User: The target is a Roadblock/LAMTOR2 domain-containing protein from Caldisericota: MEEFEQIIKYFAENIEGLIFAGLVGRDGLPISIIAKENLEKAESSAEIAEVYNSVQRTVKALQLGNLEELFFSTEKMGIFVVTVSENYFIALGMKNPANIGRARLETRRMIPKIKEMIK

The starting minibinder is: SLKIRYDFFKESDNTEELVEIAEYAAQKYFKRAKADGVSDEEIIEQIIERIEQFFSSNGVEADIEIEVEED

How does it sit?

Model: All structures and binding effects here are computed predictions, not laboratory measurements. On the binder's first helix, I21 and Y24 lie around target A42, A25 rests on target G28 and L29, and K28 and R32 form salt bridges with target E47 and E50. From the second helix, R50 and F54 cover the target's D27–P30 loop.

User: What does E17A/Y29T do?

Model: Computed binding goes down from the start. A17 loses the salt bridge to target K41, while T29 trades packing on target D27 for a hydrogen bond to its backbone, which may not repay the losses.

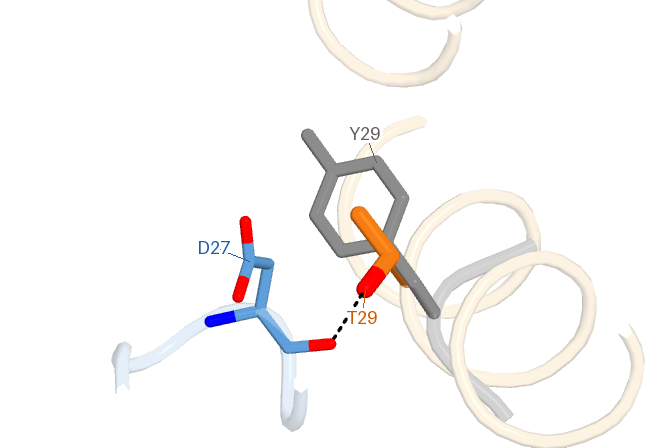
Y29T beside target D27, with the old side chain gray, the new one orange and target residues blue. These views use one predicted model apiece and draw its polar contacts as dashes; the text counts only contacts that most of the models share.

User: And I21E/K28R/R50K?

Model: It scores far below the start and has no reliable pose. Two swaps preserve charge, so the likeliest cause is I21E, which puts a charge where isoleucine nestles against target P30, K41 and A42.

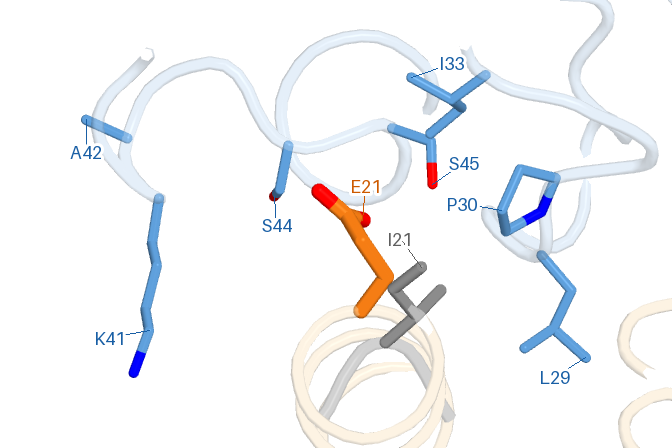
I21E among target P30, K41 and A42.

User: What about Y24D/K28M/S57A?

Model: This variant ranks far worse than the start, and its placement is uncertain. Aspartate probably suits Y24's site poorly, beside acidic target E43 and E47, and methionine cannot keep K28's salt bridge.

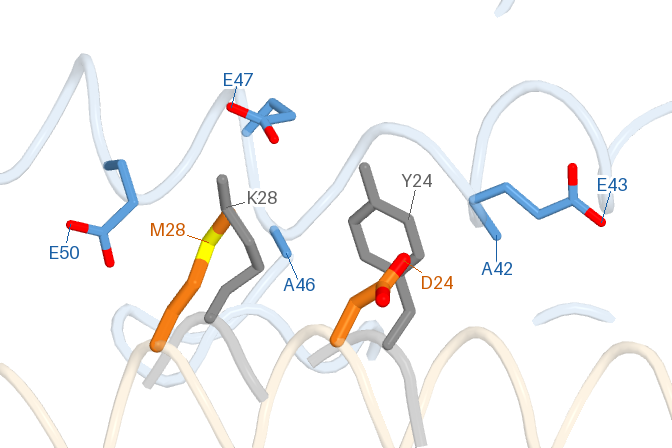
Y24D/K28M facing target E43, E47 and E50.

User: How does E17M/R50Q/F54Y fare?

Model: Computed binding falls far below the start, leaving no trustworthy pose. Removing the charges that pair with target K41 and D27 may contribute, as may adding a hydroxyl near nonpolar target L29 and P30.

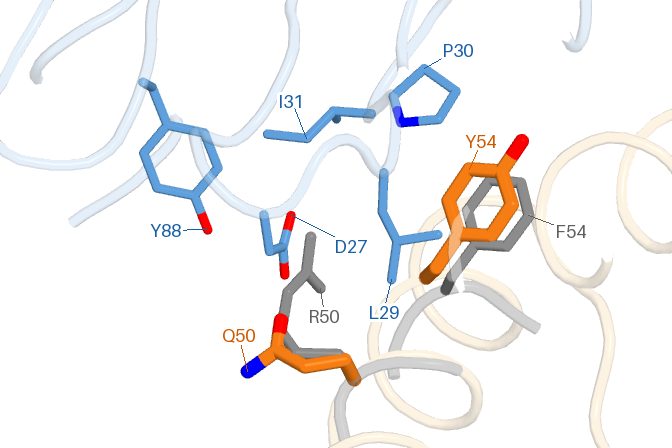
R50Q/F54Y near target D27, L29 and P30.

User: And E17A/I21F?

Model: It ranks worse than the start, without a dependable pose. The salt bridge to target K41 again cannot form, and phenylalanine may be too bulky for I21's niche.

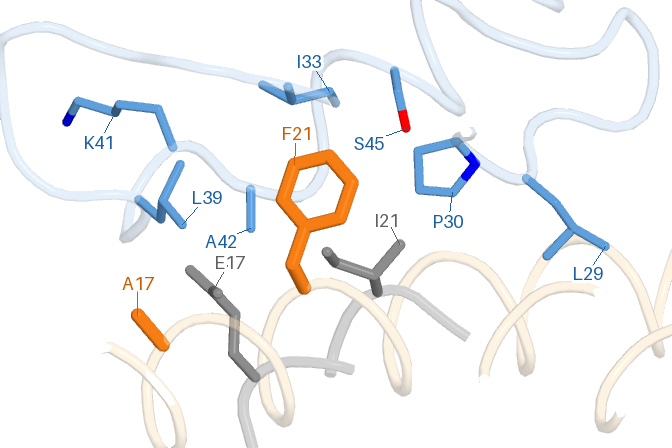
E17A/I21F around target P30, K41 and A42.

User: What happens with D36L/I51L/S57K?

Model: It scores far below the start and cannot be placed with confidence. D36L removes the charge paired with target R57, and S57K puts a long, charged side chain where serine meets target M1. Either could be responsible.

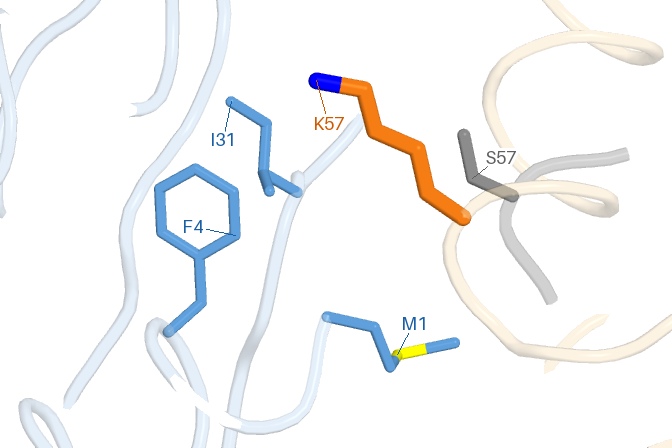
S57K near target M1, F4 and I31.

User: What about E17K/I51F/F54L?

Model: It is predicted to be harmless, about level with the start, which remains the running best. K17 leaves target K41 for target N38 and L39, and F51 makes no lasting contact. L54 lies along target P30–I33, with a backbone hydrogen bond to target I31. These gains may offset contacts lost along the target's R26–P30 loop.

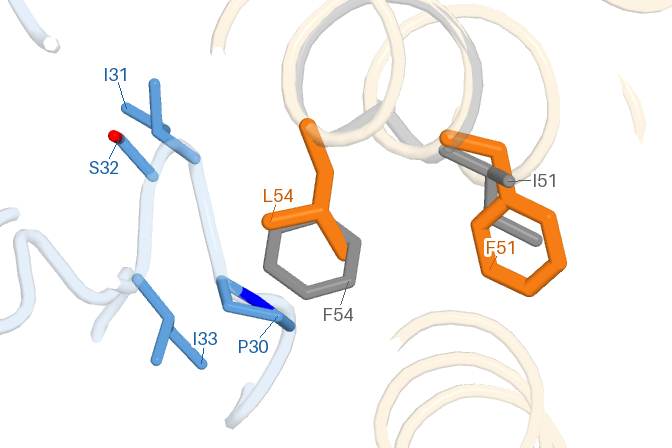
I51F/F54L with target P30–I33, the old binder laid onto the new pose.

User: And A25V/I51V?

Model: Computed binding goes down. V25 still sits on target G28 and L29, and position 51 still only grazes the latter. However, Y24, Y29 and R32 lose contacts with target E47, D27 and R26 respectively, suggesting that the larger V25 nudges the helix away.

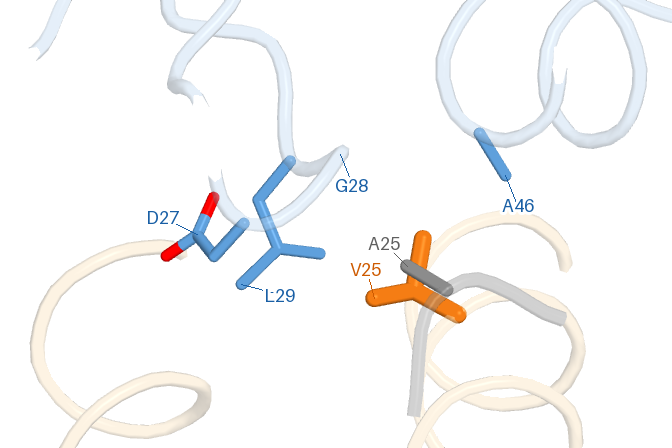
A25V beside target G28 and L29.

User: How about E20K/A25V/S57A?

Model: It scores below the start, although K20 removes a likely repulsion from target E40. Y24 and R32 lose the same contacts as before, and R50 loses packing on target D27. The repetition points to V25, without isolating it.

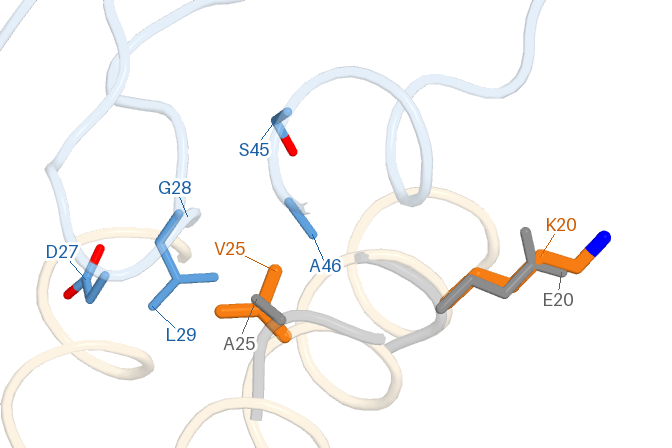
E20K/A25V with target G28, L29, S45 and A46.

User: What does Q46H/F54L/S57A do?

Model: Computed binding goes up sharply, making this the running best. H46 hydrogen-bonds to target D27, where glutamine has no stable contact, and R50 gains packing on target Y88. The smaller L54 only brushes target L29 and P30, while A57 stays against target M1. The new hydrogen bond is a plausible cause, but no single mutation can take the credit.

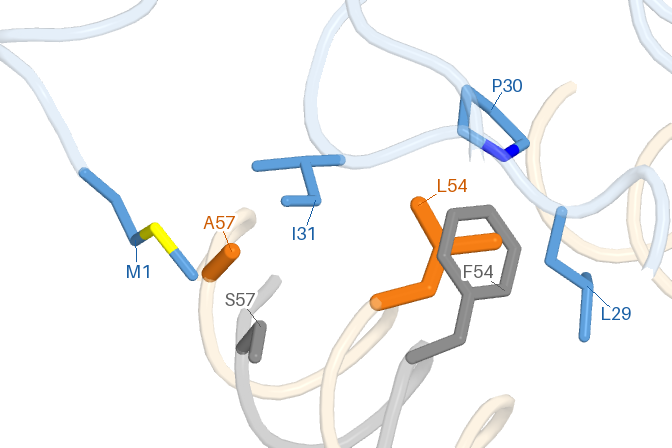
F54L/S57A near target M1, L29, P30 and I31.

User: And Y24E/A57V on that background?

Model: The pair is predicted to be harmful. Y24's broad packing and hydrogen bond to target E47 give way to a negative charge near target E43 and E47. V57 still meets target M1, so position 24 is the likelier cause.

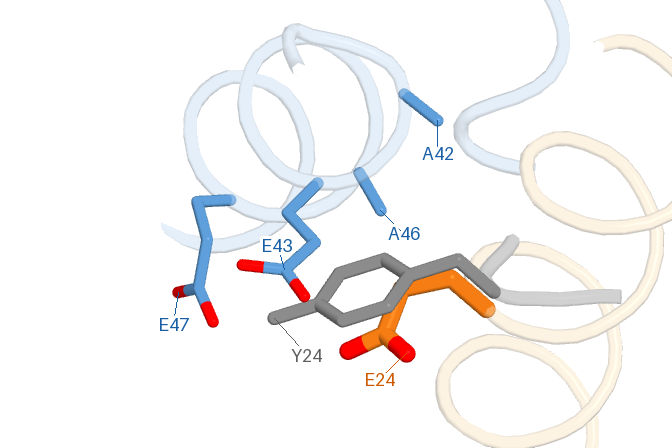
Y24E facing target A42, E43, A46 and E47.

User: What about Q27N/I47L?

Model: It scores above the running best and replaces it. Position 27 has no persistent target contact before or after. L47 now just reaches target L29, and H46 adds packing on target D27. Leucine's shape may seat the second helix better, though the contacts explain little.

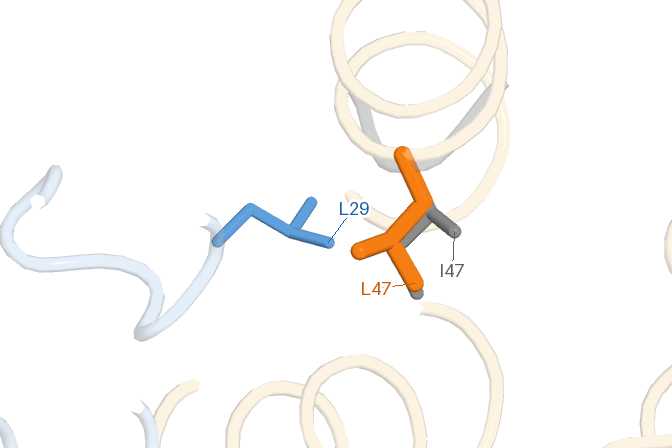
I47L beside target L29.

User: How does adding E20A/A25S fare?

Model: It ranks worse. A20 removes the like charge near target E40, and S25 keeps its packing while hydrogen-bonding to the backbone of target G28, so the contacts do not explain the drop. Burying a hydroxyl may cost more than that bond returns.

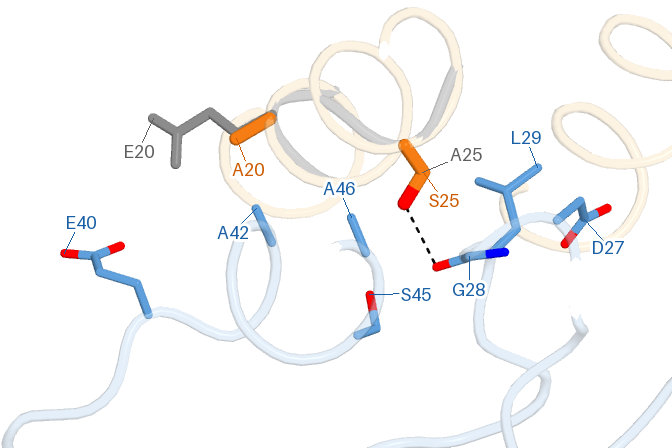
E20A/A25S with target G28, L29, E40 and A42.

User: And Y24W/K28E/R50V?

Model: Computed binding goes down steeply, with no credible pose. E28 would face acidic target E47 and E50, valine cannot replace R50's salt bridge to target D27, and tryptophan may crowd Y24's site.

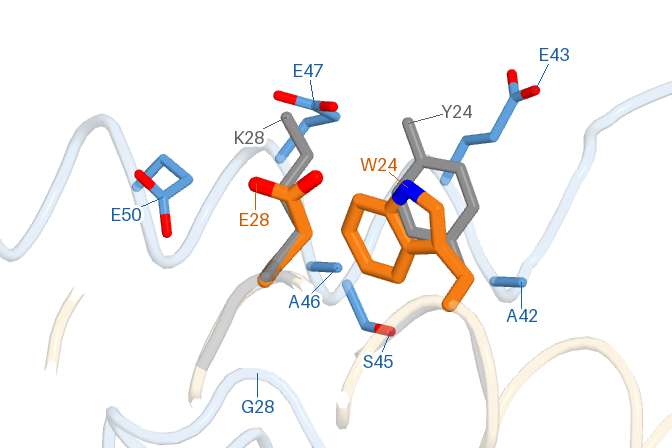
Y24W/K28E near target E43, E47 and E50, the variant laid onto the earlier design's pose.

User: What happens with K28H/H46F?

Model: It ranks far worse than the running best, and its pose is unresolved. Mostly neutral histidine probably cannot sustain K28's salt bridge to target E47, and phenylalanine lacks H46's hydrogen-bond donor for target D27.

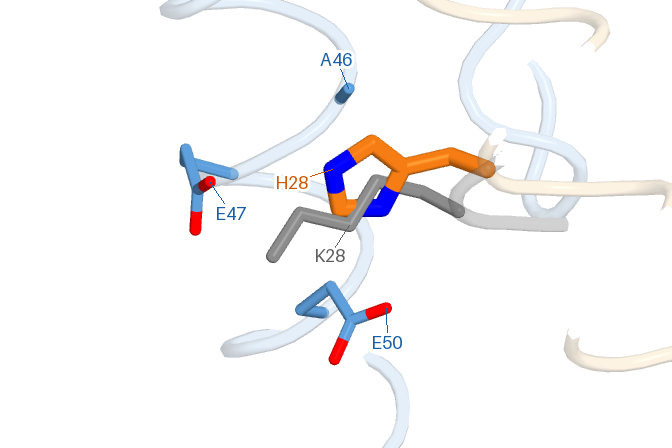
K28H near target A46, E47 and E50.

User: And K28L/L47I?

Model: This variant scores below the running best. L28 rests against target A46 and E50 but loses the salt bridge to target E47. With isoleucine restored at 47, that position and I51 lose contacts with target L29, and H46 loses packing on target D27. Both mutations may contribute.

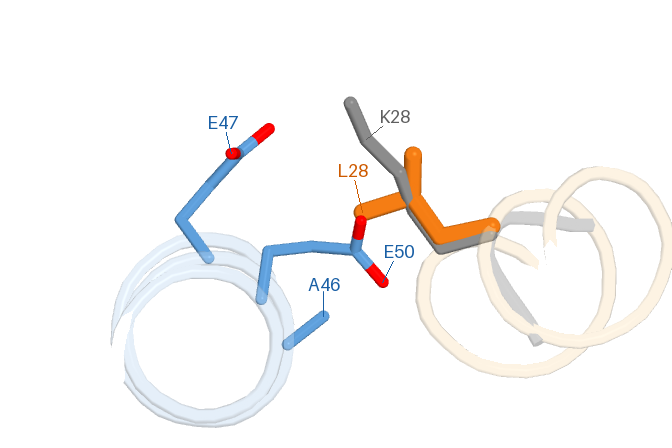
K28L beside target A46, E47 and E50.

User: Which design is best overall?

Model: The one carrying Q27N/Q46H/I47L/F54L/S57A ranks far better than the start and has a confidently predicted interface: SLKIRYDFFKESDNTEELVEIAEYAANKYFKRAKADGVSDEEIIEHLIERIEQLFSANGVEADIEIEVEED

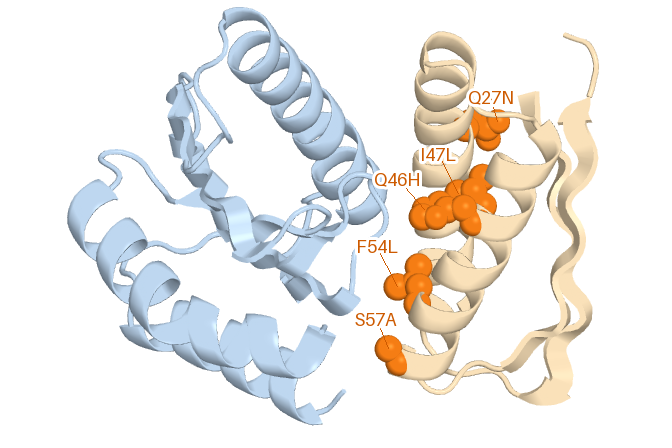
The final complex, target pale blue and binder pale orange, with side chains changed from the start as orange spheres.

User: What does this target want from a binder?

Model: The predictions favor positive charges and hydrogen-bond donors facing its acidic residues: K28 and R32 toward target E47 and E50, and H46 and R50 toward target D27. They also favor close packing, with nonpolar I21 by target P30 and A42, aromatic Y24 across the target's helix, and small A25 over target G28. Aliphatic L47 and I51 suit target L29, and small A57 fits beside target M1.

Because the mutations come in groups, each preference is an inference. The modelled results argue against acidic residues at binder positions 21, 24 and 28, against enlarging A25, and against giving up the salt bridges of K28 and R50.